The binder, a nanobody, covers a helix and a neighbouring strand of an Nmd3 N-terminal domain-containing protein. Hydrophobic side chains form the middle of this surface, with charged ones around the rim.

Target sequence: MTGPKHNEYFEGILQLRNPSNKLIDTAIKEIEKKEDANIAKVKKVANGVDIYISSQRFLRTLGNKLQSQFGGQLITSTKLHTKHRLTSRELYRVNVLFRLPNFKKGDVITYRGDKIKIIAMHKNVLAKDVKTGKKLHLNFKDIK

Starting nanobody: EVQLVESGGGLVQAGGSLRLSCVASGINFGKGSMAWYRQPPGNERDWVATIIKGHTLYADSVKGRFTVSRDNAKNTLYLQMNSLEPEDTATYYCWDINASIWGQGTLVTVSS

Here is the predicted structure of the unmutated complex.
């Protein structure tokens, strides 16, 4: 157990995009379970929510958990925020973006002109070409 | 046993105001995040506002007109609704995110 942190202190941002109410509620529940994770700010954006979180480690774990539970695009980026002048130690901030797709398991969608059926999704998408039966392993970023 | 009871609904003229209350029993408000939802007649429940660890979020349709607040000593969540419009007509529910429970709802009718 650590002591209290500044209300404005944060080490990263959870960026939820195209979220369902269920996704938002799940993220909130996970944050509340973690007693030493603080929220510095919450911001509604177009088609999403940004949650500024005090713990980088927790933020990364939460991103992976949301992807495992819901399936969707997870993008993690790390940027140098500051450099400690006495030790040259670097302090980083992390952005974890999680985007829900507009499709679900069982849906038939068009991919590169062909119909494919979504079989499973978590980190990546497993699909089957409707015409040929061929299985495809796709990244969320490659599906429109 | 954990229960949420909404109150404060009623009939109001367009442009008017109402304050909804949600009283929790058996729940410690000091840690919980809560939300307001509404269900217009014949439609699904729509998110209205959330309070999480003292931070607030609002749906675009109500931002600037509605204010969510809480009183931990009274275990009560509030929704102050100003500049009401006929499209705000709905049954309003409070939702305890952590306990995953709904209240019974309170009907708000806004007449033109």
């Amino acid at each position: 157990m650590t002591g209290p942190k500044h209300n404005e202190y944060f080490e990263g941002i959870l960026q939820l995009r195209n979220p369902s109410n269920k996704l938002i509620d799940t993220a909130i529940k996970e944050i509340e379970k973690k007693e030493d994770a603080n929220i510095a700010k919450v911001k509604k954006v177009a088609n999403g929510v940004d949650i500024y979180i005090s713990s980088q480690r927790f933020l990364r774990t939460l991103g992976n958990k949301l992807q495992s539970q819901f399936g969707g695009q997870l993008i993690t980026s790390t940027k140098l925020h500051t450099k400690h002048r006495l030790t040259s130690r670097e302090l980083y901030r992390v952005n974890v973006l999680f985007r829900l797709p507009n499709f679900k398991k069982g849906d038939v969608i068009t991919y590169r002109g062909d119909k494919i059926k979504i079989i499973a999704m978590h980190k990546n998408v497993l699909a089957k070409d409707v015409k040929t039966g061929k299985k495809l392993h796709l990244n969320f970023k490659d599906i429109k | 046993e954990v229960q949420l009871v909404e109150s404060g609904g009623g009939l109001v003229q367009a442009g008017g105001s109402l304050r909804l209350s949600c009283v929790a029993s058996g729940i410690n408000f000091g840690k919980g995040s809560m939300a307001w939802y509404r269900q217009p007649p014949g439609n699904e429940r729509d998110w209205v506002a959330t309070i999480i660890k003292g931070h607030t979020l609002y749906a675009d349709s109500v931002k600037g007109r509605f204010t969510v607040s809480r009183d931990n000593a009274k275990n009560t969540l509030y929704l102050q609704m100003n500049s009401l419009e006929p499209e705000d007509t709905a049954t309003y529910y409070c939702w305890d995110i952590n306990a995953s429970i709904w209240g019974q709802g309170t009907l708000v009718t806004v007449s033109s």

All structures and effects on binding here are computed, not measured. Numbering runs sequentially along each chain, without an antibody scheme. Changed residues are always the binder's, and the residues they touch are the target's.

## Trial 1

In CDR2, Ile52 rests against target Ile28, Ile39 and Val42, and Leu57 against Val42, Lys43 and Lys44. What does I52W+L57Y do?

Result: Predicted affinity falls sharply from the starting design, with no reliable binding pose. Two aromatic rings may be more than this patch can accommodate.

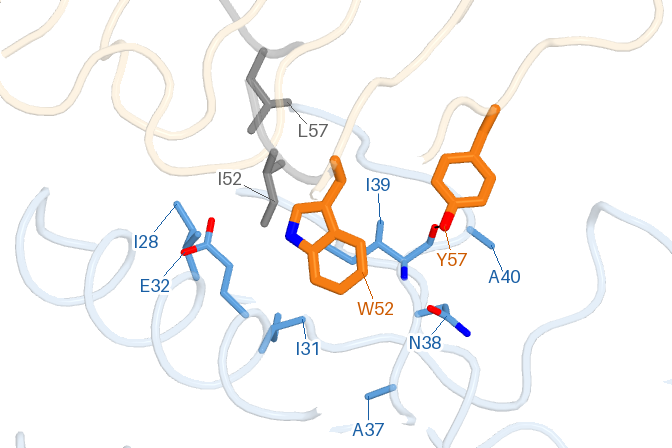
I52W+L57Y near target Ile28 and Ile39, with old side chains gray, new ones orange and target residues blue. Each close-up shows one of several predicted models, with close polar atoms joined by dashes; only those that persist from model to model count as bonds in the text.

## Trial 2

Ser33 hydrogen-bonds to target Glu32, Lys53 contacts Glu32, Ile39 and the Ala37 backbone, and Ile97 lies against Asp25 and Ile28. How does S33Q+K53N+I97K fare?

Result: Predicted affinity falls steeply, and the binder cannot be placed confidently. Disturbing the serine's bonds or putting charge beside Ile28 could be responsible.

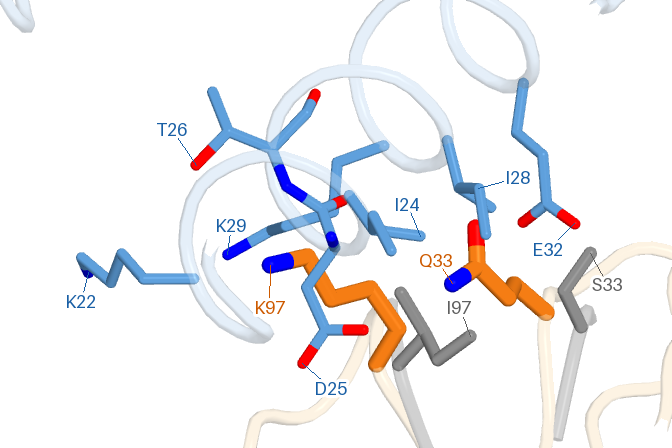
S33Q+I97K near target Asp25, Ile28 and Glu32.

## Trial 3

His55 bonds to the target's Ile39 backbone, while Ser33 holds Glu32 and both Ile52 and Leu57 touch Val42. What follows from S33T+I52L+H55Y+L57E?

Result: There is a large fall in predicted affinity, and no dependable pose. Glutamate may suit hydrophobic Val42 poorly, though no change is isolated.

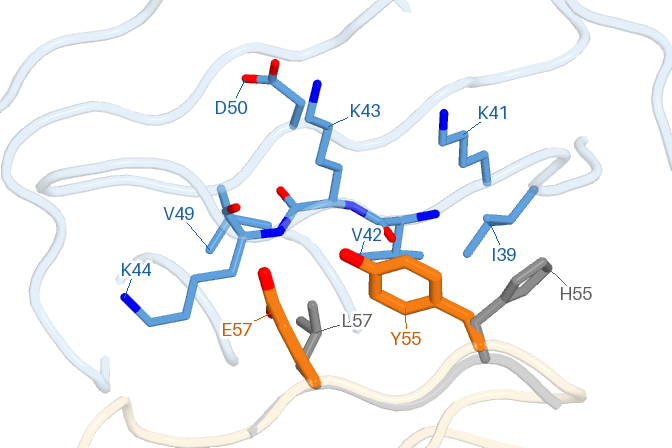
H55Y+L57E near target Ile39, Val42 and Lys44.

## Trial 4

Ser33 and Lys53 both meet target Glu32, and Leu57 covers Val42. What about S33A+K53T+L57Q?

Result: Predicted affinity falls far, leaving the pose uncertain. Alanine lacks a hydroxyl to offer Glu32, one plausible cost among several.

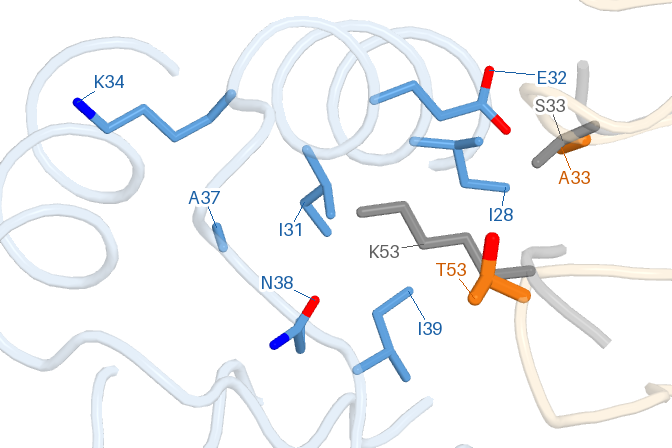
S33A+K53T near target Glu32, Ala37 and Ile39.

## Trial 5

His55 and Leu57 lie on the target strand, Tyr58 grazes Lys44, and Ile97 sits on the helix. How does H55K+L57K+Y58L+I97F compare?

Result: Predicted affinity falls heavily, and no trustworthy pose emerges. The added lysines might be repelled by target Lys41 and Lys44.

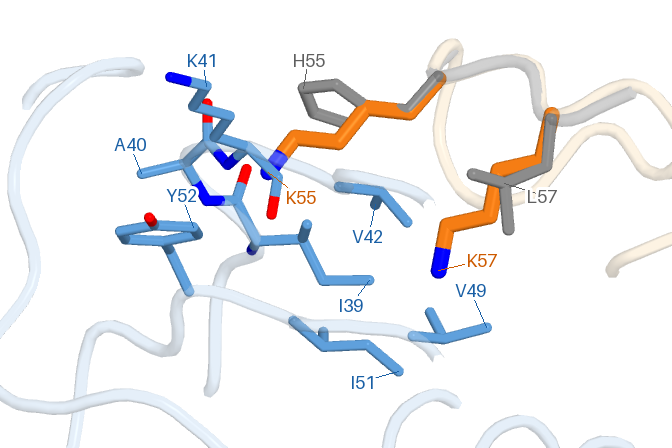
H55K+L57K near target Ile39, Lys41 and Val42.

## Trial 6

Gly32 brushes target Glu32, Ser33 bonds to it, and Ile52 covers the hydrophobic centre. What happens with G32D+S33K+I52T?

Result: A steep fall in predicted affinity comes without a settled pose. Aspartate may repel Glu32, and lysine may not fit the serine's place.

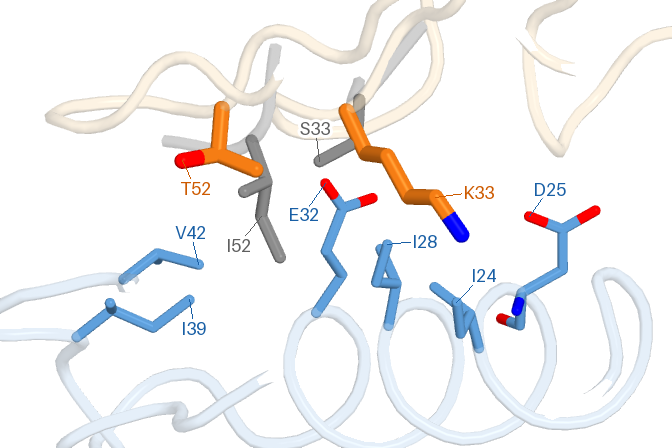
S33K+I52T near target Ile28, Glu32 and Ile39.

## Trial 7

Ile52 touches target Ile28, Ile39 and Val42, whereas Tyr58 only skims Lys44, and Asn98 skims Lys29 and Glu32. What does I52L+Y58R+N98F bring?

Result: Predicted affinity falls. Leu52 keeps both isoleucine contacts but trades Val42 for Glu32, and binder Lys53 gains a bond to the Lys34 backbone. Leucine's shape may fit less well, although the other changes could contribute.

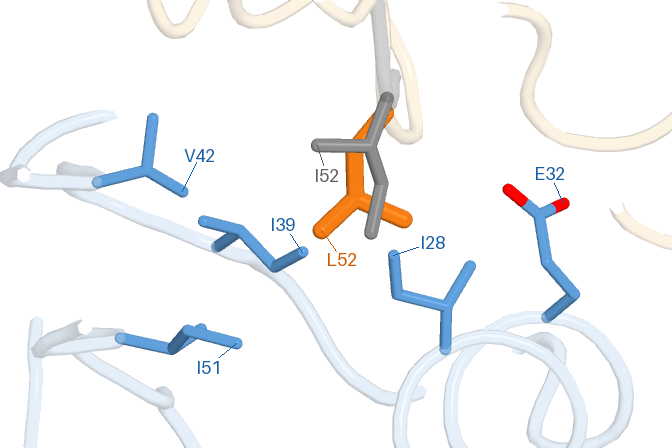
I52L among target Ile28, Glu32, Ile39 and Val42.

## Trial 8

Thr50 just reaches target Ile28, His55 bonds to the Ile39 backbone, and Ile97 touches Asp25 and Ile28. Where does T50D+H55F+I97M lead?

Result: Predicted affinity is about level, so the starting design stays. The pose shifts: Phe55 lies on Val42 and Val49 without the backbone bond, Met97 meets Ile28 and Glu32, and Asp50 sits near like-charged Asp25. Gains, including a bond from binder Tyr37 to Lys29, may offset the losses.

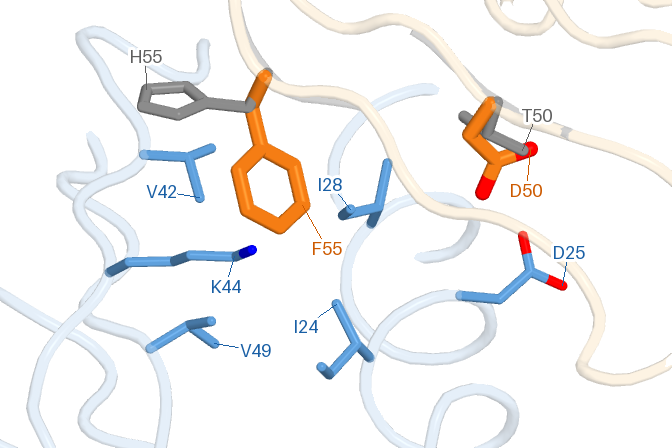
T50D+H55F near target Asp25, Val42 and Val49.

## Trial 9

Gly32 and Tyr58 lightly touch target Glu32 and Lys44 respectively, while Ile52 fills the centre. What is the effect of G32L+I52P+Y58F?

Result: Predicted affinity falls sharply, with no credible placement. Proline may distort CDR2, since it restricts the backbone and removes an amide hydrogen.

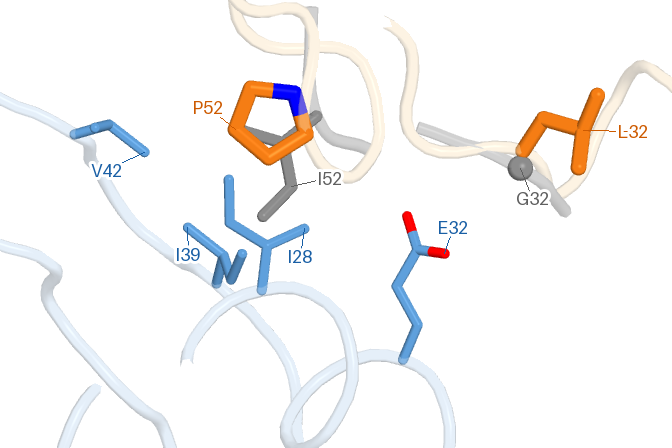
G32L+I52P near target Ile28, Glu32 and Ile39.

## Trial 10

Lys31 and Gly32 graze target Glu32, and Leu57 spans Val42 to Lys44. How does K31R+G32D+L57G do?

Result: The fall in predicted affinity is large, and the pose is unresolved. Glycine removes a hydrophobic side chain, while aspartate probably brings like charges together.

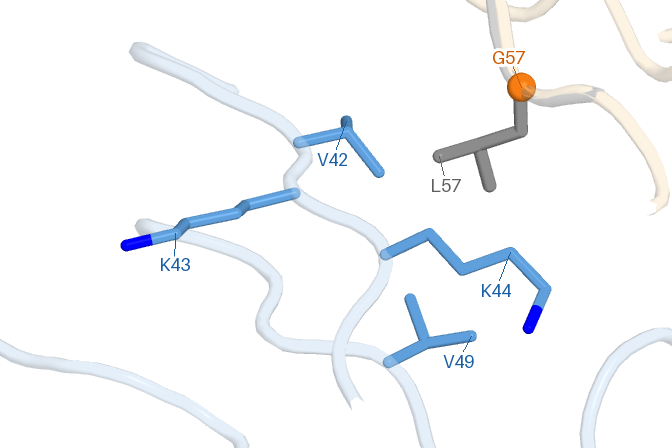
L57G beside target Val42, Lys43 and Lys44.

## Trial 11

Ile52 covers the hydrophobic centre, Lys53 bonds to the target's Ala37 backbone, Gly54 has no lasting contact, and Asn98 brushes Lys29 and Glu32. What comes of I52V+K53Q+G54R+N98A?

Result: Predicted affinity rises, making this the best design so far. Arg54 hydrogen-bonds to Asn38 and the backbones of Asn7 and Ile39. Gln53 also bonds to the Ile39 backbone, and Ala98's backbone bonds to Lys29. This network probably outweighs the reduced packing of Val52, which touches only Ile28. All four changes carry forward.

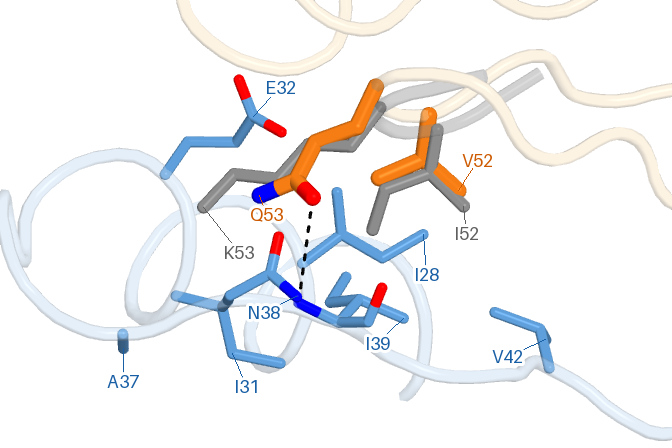
I52V+K53Q near target Ile28, Asn38 and Ile39.

## Trial 12

Val52 now rests on target Ile28, and Leu57 on Val42. What does V52P+L57Y do?

Result: Predicted affinity falls far below that of the best design so far, with no reliable pose. Both replacements appeared in earlier losses, but neither is tested alone.

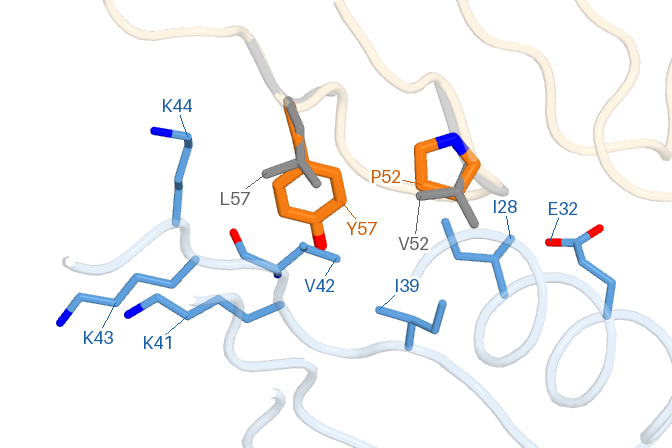
V52P+L57Y near target Ile28 and Val42.

## Trial 13

Thr50 scarcely reaches target Ile28, while Leu57 covers Val42. How does T50P+L57I fare?

Result: Predicted affinity is essentially unchanged, and the changes are not kept. Pro50 grazes Ile24 and Ile28, and Ile57 touches Val42 and Val49. Isoleucine seems to preserve leucine's role, though contacts gained elsewhere bring no clear benefit.

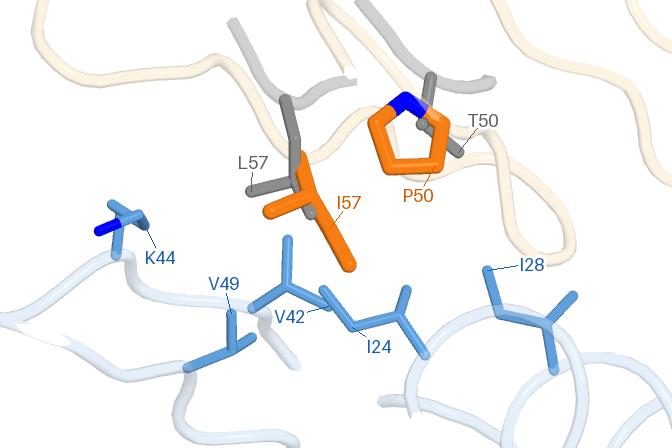
T50P+L57I near target Ile28, Val42 and Val49.

## Trial 14

Val52 touches target Ile28, and Arg54 bonds to Asn7, Asn38 and Ile39. What follows from V52F+R54N?

Result: Predicted affinity falls greatly. Phe52 reaches Ile28, Ile39 and Val42, but Asn54 holds nothing steadily. Binder Gln53 also loses its Ile39 bond, and Ile97 its Ile28 contact. Extra hydrophobic coverage apparently cannot replace the hydrogen-bond network.

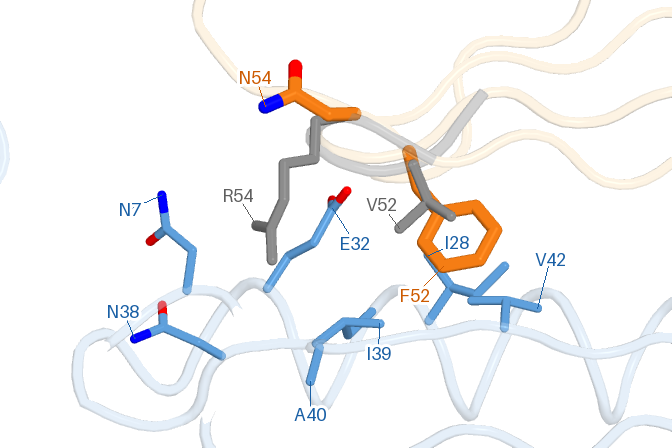
V52F+R54N near target Asn7, Ile28, Asn38 and Ile39.

## Trial 15

Arg54 and His55 both bond to the target's Ile39 backbone, Ile97 lies on Asp25 and Ile28, and Ser100 skims Lys29. What about R54S+H55P+I97R+S100Q?

Result: Predicted affinity falls steeply, and no convincing pose remains. Removing two neighbouring hydrogen-bond donors plausibly loosens CDR2.

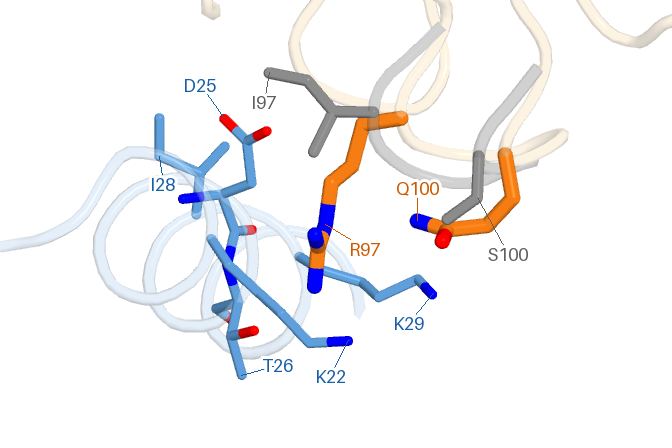
I97R+S100Q near target Asp25, Ile28 and Lys29.

## Trial 16

Gly32 brushes target Glu32, and Ala99 has no stable partner. What happens with G32K+A99L?

Result: Predicted affinity rises, and both changes are kept. Lys32 forms a salt bridge with Glu32, and binder Gln53 adds a bond to the Ala37 backbone. Leu99 makes no steady contact, so the charge pair is the likelier cause, consistent with the losses involving aspartate here.

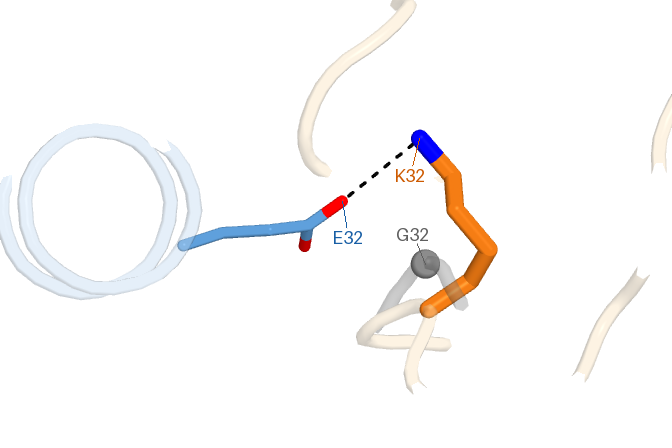
G32K beside target Glu32.

## Trial 17

Gly30, Met34 and Ser100 make no lasting target contact in the best design so far. How does G30E+M34L+S100E compare?

Result: A rise in predicted affinity carries all three forward. Glu100 forms a salt bridge with Lys29, probably the main gain, as Glu30 and Leu34 still lack partners. Binder Ala98 also settles against Lys29, and Tyr58's backbone bonds to Lys44.

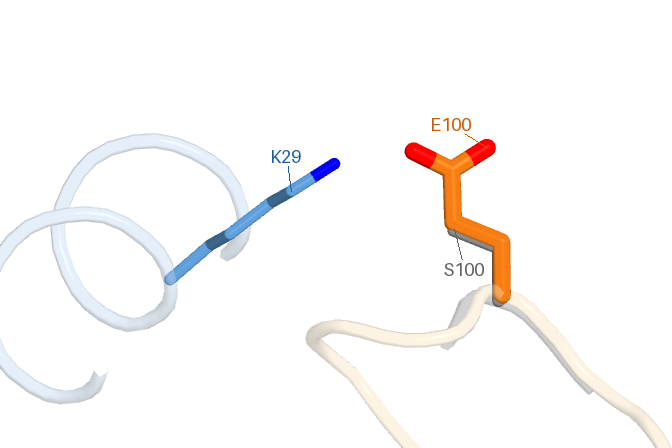
S100E beside target Lys29.

## Trial 18

Ser33 bonds to target Glu32, Leu57 covers Val42, and Ala59 grazes Lys44. What does S33A+L57P+A59D bring?

Result: Predicted affinity falls sharply. The binder adopts a different pose, with Ala33 on Ile28, Pro57 on Asn7 and Ala40, and Asp59 unengaged. The original register probably depends on the Glu32 bonds, the Val42 contact, or both.

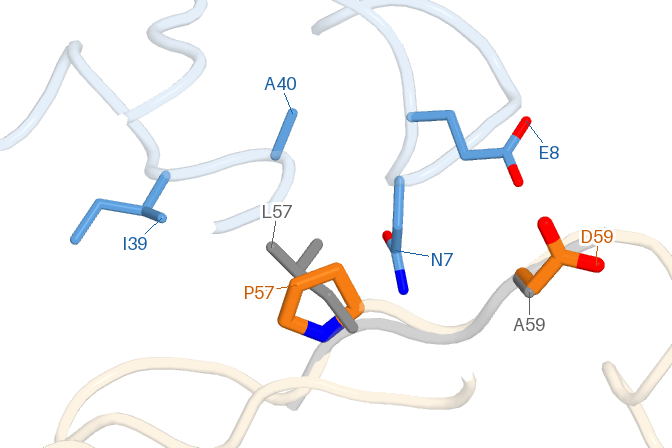
L57P+A59D with target Asn7, Glu8, Ile39 and Ala40.

## What this target wants

The best design overall comes from trial 17 and includes the changes of trials 11 and 16. Its interface is confidently modelled, and its predicted affinity is far above the starting design's.

Final sequence: EVQLVESGGGLVQAGGSLRLSCVASGINFEKKSLAWYRQPPGNERDWVATIVQRHTLYADSVKGRFTVSRDNAKNTLYLQMNSLEPEDTATYYCWDIALEIWGQGTLVTVSS

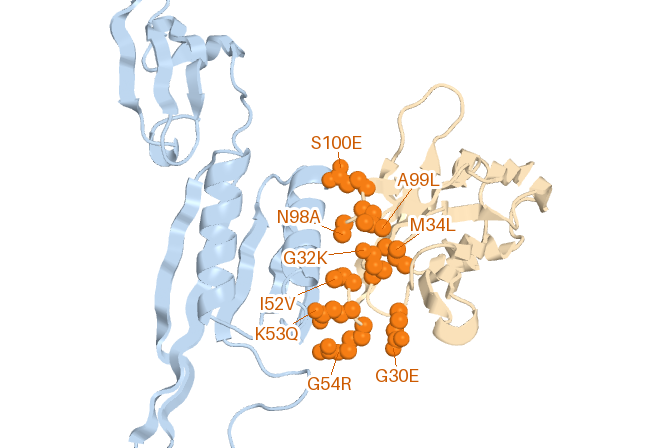
The final complex, with the target pale blue, the binder pale orange and side chains that differ from the start as orange spheres.

At the centre, the predictions favor moderately sized hydrophobic side chains: binder Val52 and Ile97 over target Ile28, and leucine or isoleucine at 57 over Val42. Beside these they favor hydrogen-bond donors, with binder Gln53, Arg54 and His55 converging on the target's Ile39 backbone, Ser33 holding Glu32, and Trp95 holding Asp25. At the rim they favor opposite charges, pairing binder Lys32, Glu100 and Asp60 with target Glu32, Lys29 and Lys44 respectively.

Because the changes came in groups, individual causes remain inferences. Still, the predictions argue against replacing binder Ser33 or Arg54, putting aspartate at 32, placing proline or an aromatic ring at 52 or 57, and giving up the hydrophobic side chain at 57.